The target is a nucleotide pyrophosphohydrolase from Clostridia, or possibly one domain of it.

Target sequence: MRTQEEIMQKVNYYKKKLADAMEEKEEFAGTSYPELDLIIFSLVDKLEALLWVLEIDLPEGDILDRIVGINH

Starting antibody Fv: VH: QVQLQQSGAELVKPGASVKLSCKASGYNFTNYDMQWVKQRPGQGLEWIGEIWVRFRKTNYNQKFKGKATLTVDTSSSTAYMQLSSLTSEDSAVYYCANGPIGEFYWGQGTTLTVSS VL: DVVMTQTPLSLPVSLGDQASISCRSSQSVLVKSGFNALHWYLQKPGQSPKLLIYKASDRLSGVPDRFSGSGSGTDFTLKISRVEAEDLGVYFCSQSSRGTVTFGGGTKLEIK

Co-folded model of the target and the binder:
Amino acid sequence: MRTQEEIMQKVNYYKKKLADAMEEKEEFAGTSYPELDLIIFSLVDKLEALLWVLEIDLPEGDILDRIVGINH
Amino acid sequence: QVQLQQSGAELVKPGASVKLSCKASGYNFTNYDMQWVKQRPGQGLEWIGEIWVRFRKTNYNQKFKGKATLTVDTSSSTAYMQLSSLTSEDSAVYYCANGPIGEFYWGQGTTLTVSS
Amino acid sequence: DVVMTQTPLSLPVSLGDQASISCRSSQSVLVKSGFNALHWYLQKPGQSPKLLIYKASDRLSGVPDRFSGSGSGTDFTLKISRVEAEDLGVYFCSQSSRGTVTFGGGTKLEIK
Repeated sequence: MRTQEEIMQKVNYYKKKLADAMEEKEEFAGTSYPELDLIIFSLVDKLEALLWVLEIDLPEGDILDRIVGINH
Repeated sequence: QVQLQQSGAELVKPGASVKLSCKASGYNFTNYDMQWVKQRPGQGLEWIGEIWVRFRKTNYNQKFKGKATLTVDTSSSTAYMQLSSLTSEDSAVYYCANGPIGEFYWGQGTTLTVSS
Repeated sequence: DVVMTQTPLSLPVSLGDQASISCRSSQSVLVKSGFNALHWYLQKPGQSPKLLIYKASDRLSGVPDRFSGSGSGTDFTLKISRVEAEDLGVYFCSQSSRGTVTFGGGTKLEIK
């Protein structure tokens, strides 16, 4: 069974990938890029699942800002 | 198959507000951003902003902050733009635009006339 | 803001001519991902704008290969190898770098 530390390491890995994808998303202002959006959706889903396992509940609101803002 | 159907022409008085709509069909509304663009006669195109429908996250041109408010209703697959404190400078055709990679669609435009 | 300058403002041609439209940005539109966030639109009279070229050189599906885009950084060109009547209208470039969109002032392609 994975330790809490190992799970948190995976959270930090996905947070870094999400932050990078969000920077790339900004480069597509004014156009659609659905493949990038699907990557972002998947990273958010993975992060939500791991945070649930860690018993960390995210408050209501803009989930992207909360997740990305946790650790730059 | 992608269609963006915009609301009809509006004639309004200065100082009022108006809410323009853009109904989407032919794709999954929450998977794509919605863009809004202003075109005044003879003055080209100005980007107003965009809304990332999935997260309701907005990104505005600084010029239009306080003027435009972008929202969505996912149950009706409709994007909205409210324009406030209208002046004659707001008289224009307003477009919504969206589309998957390899395609990009514009609505037919909504003409807004602000006149005393 | 990134200012987009198009030249010429009006481009009279005969059908079958080659046409060349220039778009220059006040700052580089090359993004971190390594592409130029520069796009070309055509607006025919009485119609909505239509995207032709994105990322400087990629044609949208259904756009004829007589349209080609080139350039990088701050200097971009749209070429039409043999102008047809359906190509007439106003061409706009746009940039989408740095999280915002700005458009060029337009170039009217019209019969000489």

The site centres on the target's A29–Y33 loop. An acid-rich helical stretch, M22–F28, precedes it, and helical residues including P34, D37, I40, F41, L64 and D65 follow. Binder residues are marked VH or VL, and unmarked residues are the target's. Numbering is sequential along each chain. All structures and binding outcomes here are computed, not measured.

## Variant 1

Q: In the starting design, the current lead, VH F55 rests on F41, V44, I63 and L64, VH P100 grazes P34, and VL S96 hydrogen-bonds to A29's backbone. What do VH F55E, VH P100L and VL S96Y do together?

A: The modelled interface deteriorates, and no reliable pose emerges. Putting a charge against a hydrophobic patch is a plausible cause, though the substitutions cannot be separated.

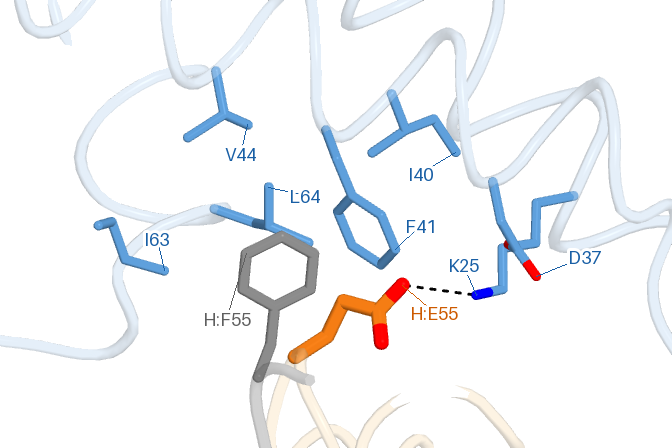
VH F55E near F41, V44, I63 and L64, with the old side chain gray, the new one orange and target residues blue. Here and below, any dashes link polar atoms that lie close in one sampled model; some don't hold up in repeat predictions, and the text doesn't count them.

## Variant 2

Q: VH G99 only brushes S32. How does VH G99R fare?

A: Predicted binding is essentially unchanged, so the lead stays. The arginine merely skims T31, S32 and P34, none of which offers an opposite charge.

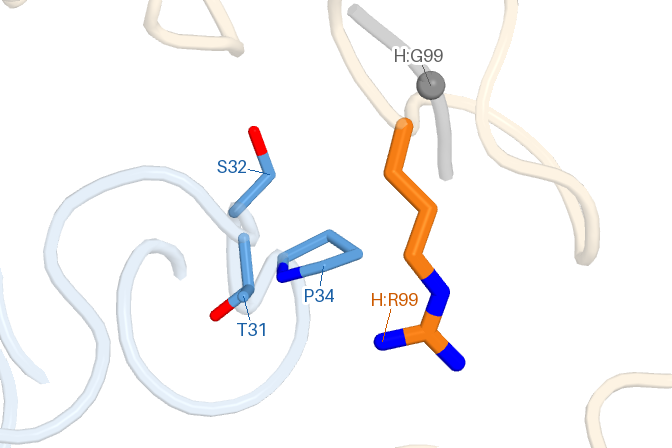
VH G99R beside T31, S32 and P34.

## Variant 3

Q: VH P100 hardly reaches P34, and VL S96 bonds to A29's backbone. What follows from VH P100W with VL S96G?

A: The modelled interface improves, making this the current lead. The tryptophan lies against S32 and P34, while the glycine bonds to A29 through its own backbone. Broader packing and a closer approach to the loop may both contribute.

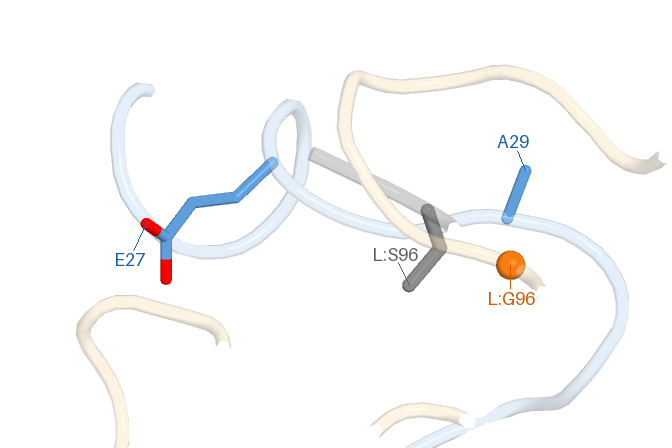
VL S96G with E27 and A29.

## Variant 4

Q: VH E50 hydrogen-bonds to G30's backbone, and the backbones of VL K32 and VL G99 bond to E27 and E26 respectively. What about VH E50M, VL K32Y and VL G99F?

A: Predicted binding is much weaker, with no dependable pose. Methionine cannot replace the carboxylate's bond, and the new rings may crowd the acidic helix.

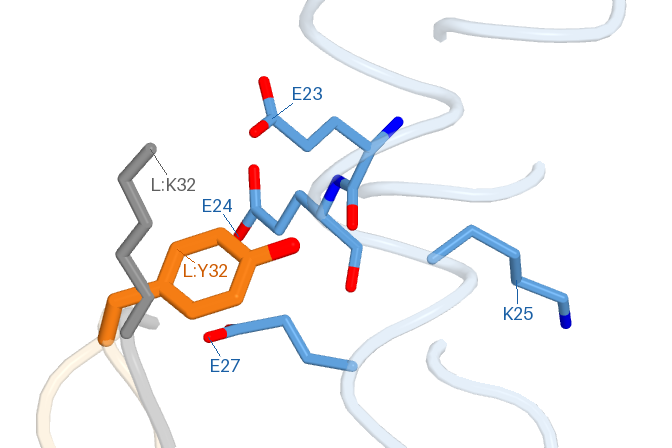
VL K32Y, overlaid on the lead's pose, near E23, E24, K25 and E27.

## Variant 5

Q: VH F104 leans on T31. What does VH F104L change?

A: The modelled interface holds about level, and the lead is retained. Leucine makes no lasting contact and VL G99 loses its bond to E26, while VH I101 gains Y33. The ring appears dispensable.

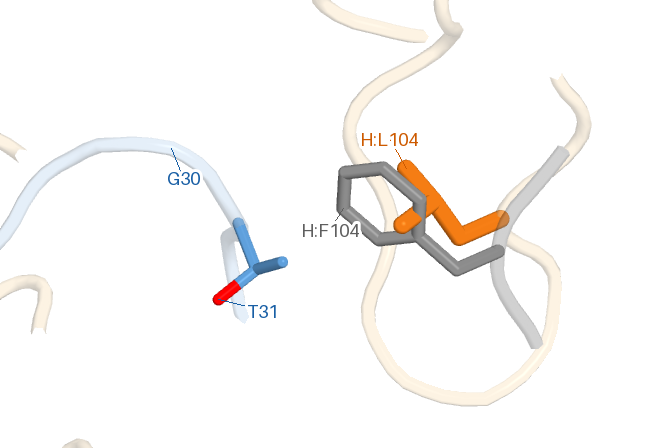
VH F104L beside G30 and T31.

## Variant 6

Q: VH W52 spans M22, K25, I40, F41 and L64. What happens with VH W52V?

A: Predicted binding hardly moves, and the lead keeps its tryptophan. Valine touches only K25, so the wider contacts apparently contribute less than their extent suggests.

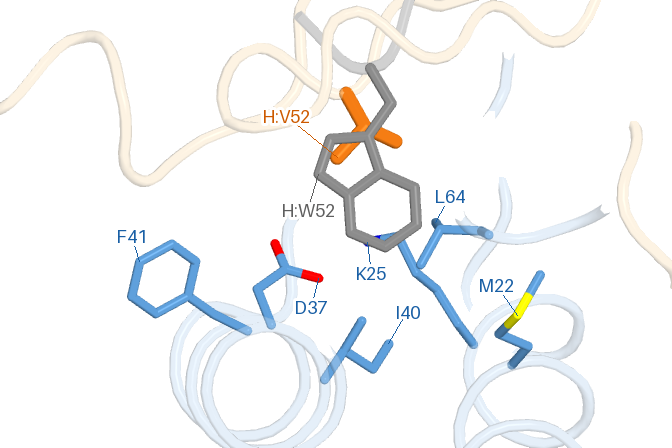
VH W52V among M22, K25, I40, F41 and L64.

## Variant 7

Q: VH E50 hydrogen-bonds to the backbone of G30. How does VH E50H compare?

A: The modelled interface deteriorates. Histidine finds no steady partner. Although polar, it probably lacks the reach or geometry with which glutamate meets the backbone.

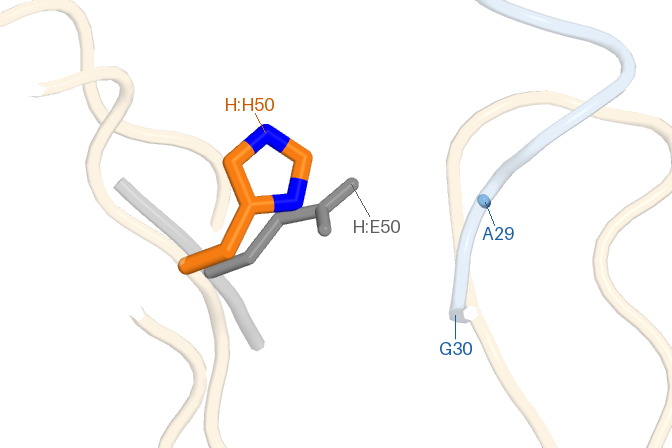
VH E50H next to A29 and G30.

## Variant 8

Q: What if the same G30-bonding glutamate is replaced through VH E50V?

A: Predicted binding is weaker. Valine has no stable target contact, and VH D33 loses its backbone bond to S32. Two unlike replacements now suggest that the glutamate helps anchor the loop.

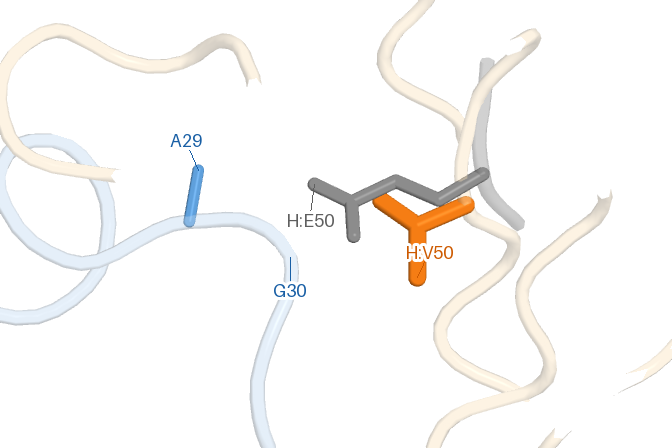
VH E50V next to A29 and G30.

## Variant 9

Q: VL S33 bonds to E27 through its backbone. What is the effect of VL S33K?

A: Predicted binding is stronger, and this becomes the current lead. The lysine lies along E24 and forms a salt bridge with it, so a long positive side chain seems to suit this acidic helix. VH I101 also gains T31 and Y33, and VL V31 gains F28.

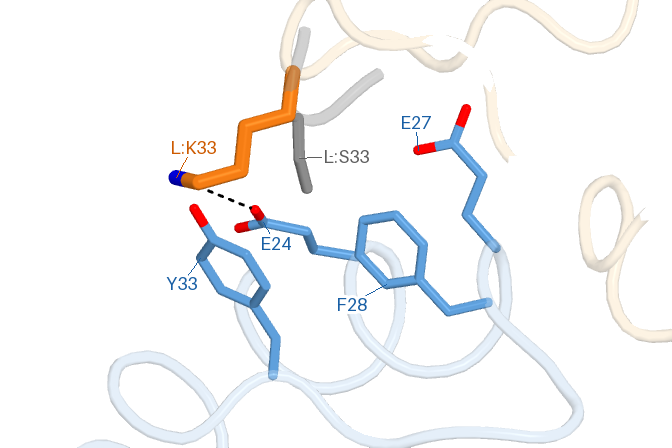
VL S33K with E24, E27, F28 and Y33.

## Variant 10

Q: VH N31 skims D37 and F41, and VH F104 sits on T31. VH D33 salt-bridges K25 and bonds to S32, but lies near the like-charged D37. How do VH N31L, VH D33Y and VH F104M fare?

A: The modelled interface deteriorates. Leucine packs against F41, tyrosine against K25 and S32, and methionine just grazes G30. Losing the salt bridge may outweigh both the added packing and the relief of repulsion.

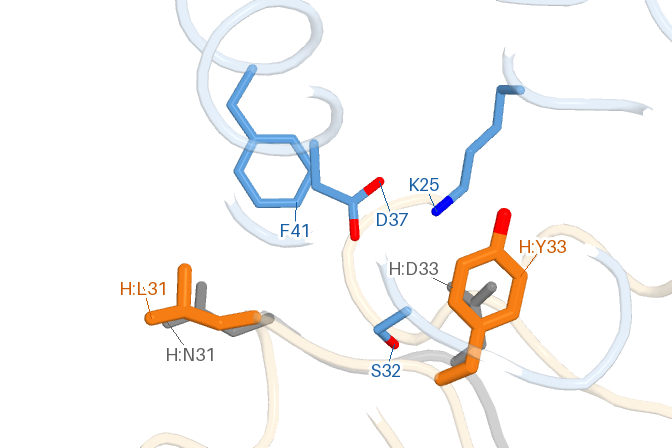
VH D33Y and VH N31L with K25, S32, D37 and F41.

## Variant 11

Q: VL K32 lies against E27, and both it and VL G99 make backbone bonds to that residue. What do VL K32Y and VL G99H do?

A: Predicted binding is far weaker, and the pose becomes uncertain. As in variant 4, two rings arrive beside the acidic helix and a lysine leaves. Either substitution could be responsible.

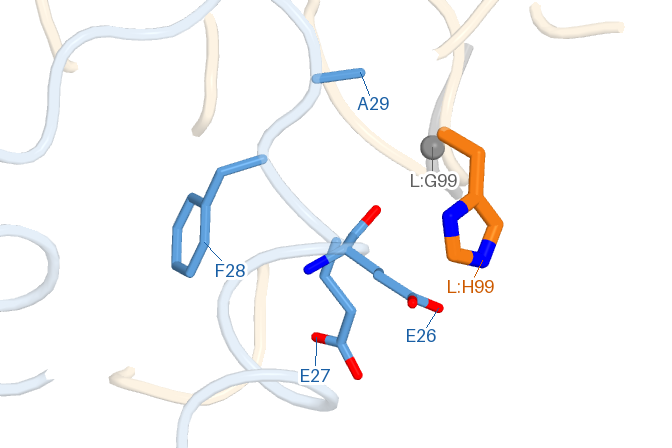
VL G99H near E26, E27, F28 and A29.

## Variant 12

Q: VL F35 packs against F28. What comes of VL F35L?

A: The modelled interface deteriorates sharply. Leucine still touches F28, but VH W52 loses I40 and F41, and VH G99 loses its backbone bond to S32. The aromatic pairing may set how the whole target sits, which hydrophobicity alone does not preserve.

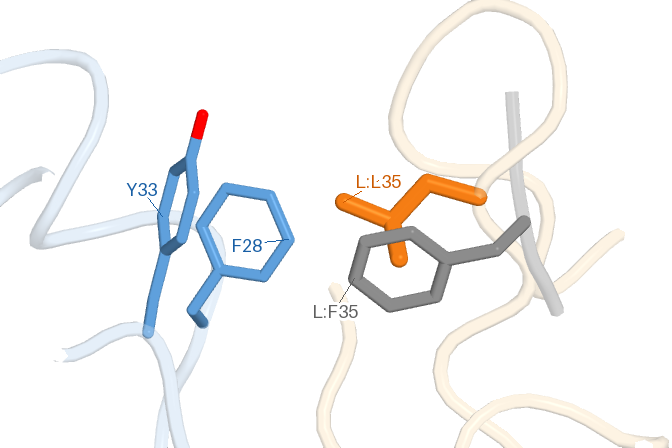
VL F35L with F28 and Y33.

## Variant 13

Q: VH W52 covers M22, K25, I40 and F41. VH I101 touches T31 and Y33 and bonds to S32's backbone, while VL V31 meets E27 and F28. What about VH W52F, VH I101L and VL V31S?

A: Predicted binding is weaker. Phenylalanine keeps the tryptophan's partners and adds D37, but leucine retains only T31 and serine only E27. Since VH W52 earlier tolerated valine, those two losses are the likelier cause.

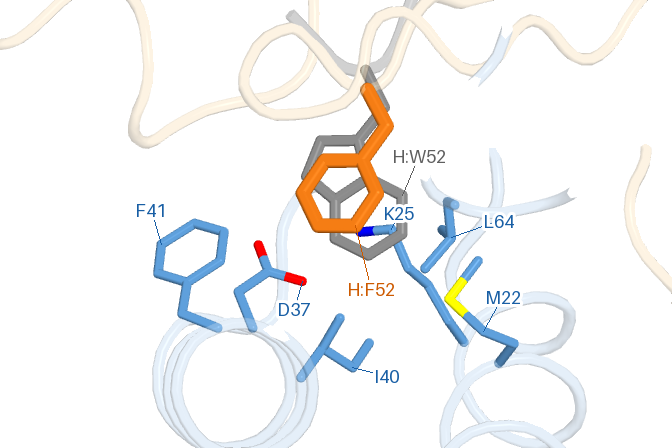
VH W52F among M22, K25, D37, I40 and F41.

## Variant 14

Q: VH D33 pairs with K25 and S32, and VH F55 covers I40, F41, V44 and L64. VH W100 rests on S32 and P34 and bonds to D37. What follows from VH D33Q, VH F55K and VH W100L?

A: The modelled interface deteriorates greatly, leaving no trustworthy pose. The salt-bridging charge and two aromatic rings go at once, so this variant cannot apportion the loss.

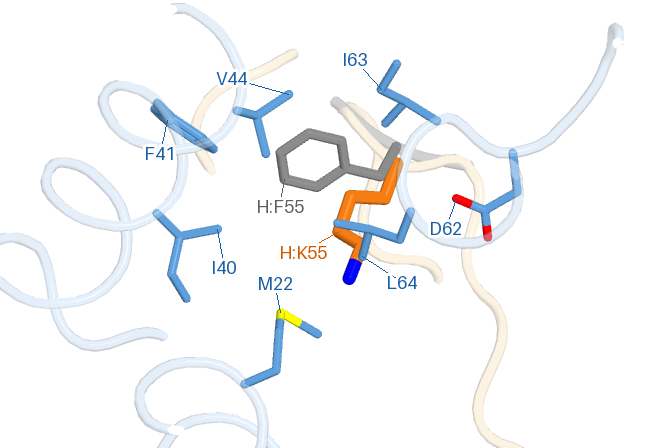
VH F55K, overlaid on the lead's pose, near I40, F41, V44 and L64.

## Variant 15

Q: VL K33 salt-bridges E24, while VL R98 and VL G99 bond backbone to backbone with E27. How do VL K33R, VL R98G and VL G99W fare?

A: Predicted binding is much weaker. Yet arginine keeps the salt bridge and reaches F28 and Y33, and tryptophan contacts M22, K25 and E26. Both backbone bonds shift to E26, while VH W47 and VH E50 lose A29 and VH I101 loses its S32 bond. The new packing may come at the cost of unseating the target's loop.

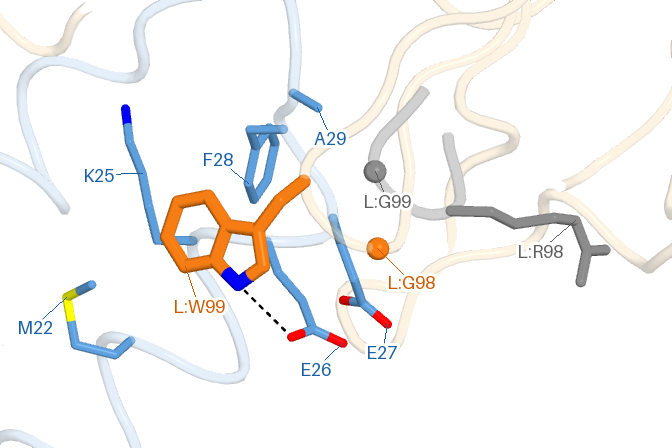
VL G99W and VL R98G with M22, K25, E26, E27 and A29.

## Variant 16

Q: VH F55 sits on I40, F41, V44 and L64. What does VH F55K do alone?

A: The modelled interface deteriorates severely, and no convincing pose remains. This substitution alone could therefore explain variant 14. Together with variant 1, it suggests that the hydrophobic patch accepts neither charge.

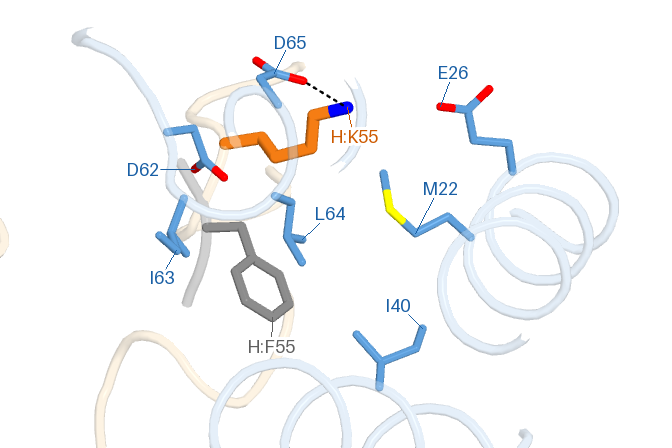
VH F55K near I40, D62, I63, L64 and D65.

## Variant 17

Q: VH I101 contacts T31, S32 and Y33, VL A37 has no steady partner, and VL G99 bonds to E27's backbone. What do VH I101M, VL A37N and VL G99K do?

A: Predicted binding is stronger, and all three enter the current lead. Methionine packs against F28 and T31, and asparagine hydrogen-bonds to E27's backbone. Lysine meets E26 with both a backbone bond and a salt bridge. Its flexibility and charge may suit this spot better than the rings tried earlier, though no substitution is isolated.

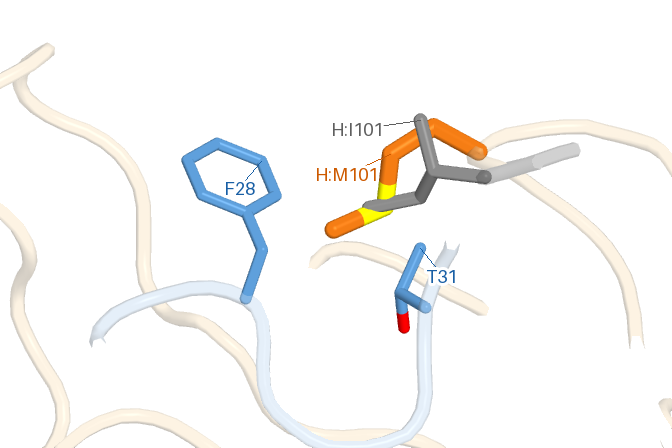
VH I101M with F28 and T31, the earlier binder overlaid on the new pose.

## The resulting design

Variant 17 is the best overall, carrying VH P100W, VH I101M, VL S33K, VL A37N, VL S96G and VL G99K. Its modelled interface is confident and greatly improved over the start.

Final sequence: VH: QVQLQQSGAELVKPGASVKLSCKASGYNFTNYDMQWVKQRPGQGLEWIGEIWVRFRKTNYNQKFKGKATLTVDTSSSTAYMQLSSLTSEDSAVYYCANGWMGEFYWGQGTTLTVSS VL: DVVMTQTPLSLPVSLGDQASISCRSSQSVLVKKGFNNLHWYLQKPGQSPKLLIYKASDRLSGVPDRFSGSGSGTDFTLKISRVEAEDLGVYFCSQGSRKTVTFGGGTKLEIK

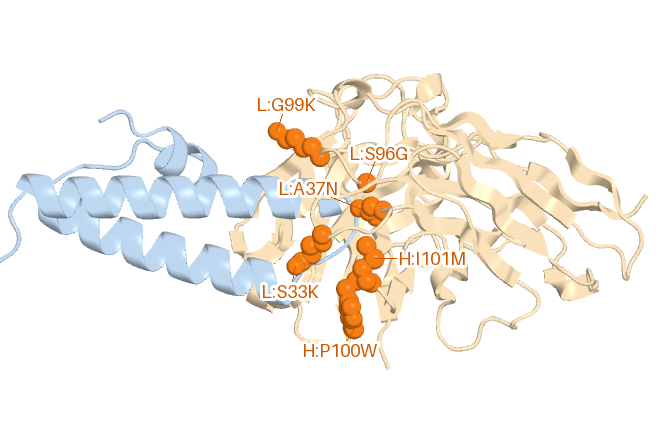
The final complex, with the target pale blue, the binder pale orange and substituted side chains as orange spheres.

## What this target wants

The predictions favor aromatic side chains at VH F55, over the I40/F41/L64 patch, and VL F35, against F28. They also favor VH E50 bonding to G30's backbone. These positions have the clearest support from single substitutions.

Along the acidic helix, the models favor lysines. VL K33 helps on its own, although in the final model it packs against F28 and Y33 instead of bridging to E24. There, VL K32 pairs with E23 and VL K99 with E26.

Combined substitutions give less direct support for keeping VH D33 opposite K25, and for VH W100, VH M101, VL N37 and VL G96 around the loop. VH W52, VH G99 and VH F104 each tolerate a replacement.

The predictions argue against charge at VH 55, leucine at VL 35 and losing the glutamate at VH 50. Rings at VL 32 and VL 99 are suspect too, though tested only in combination. Extra contacts seem not to help when they disturb the hold on the target's loop.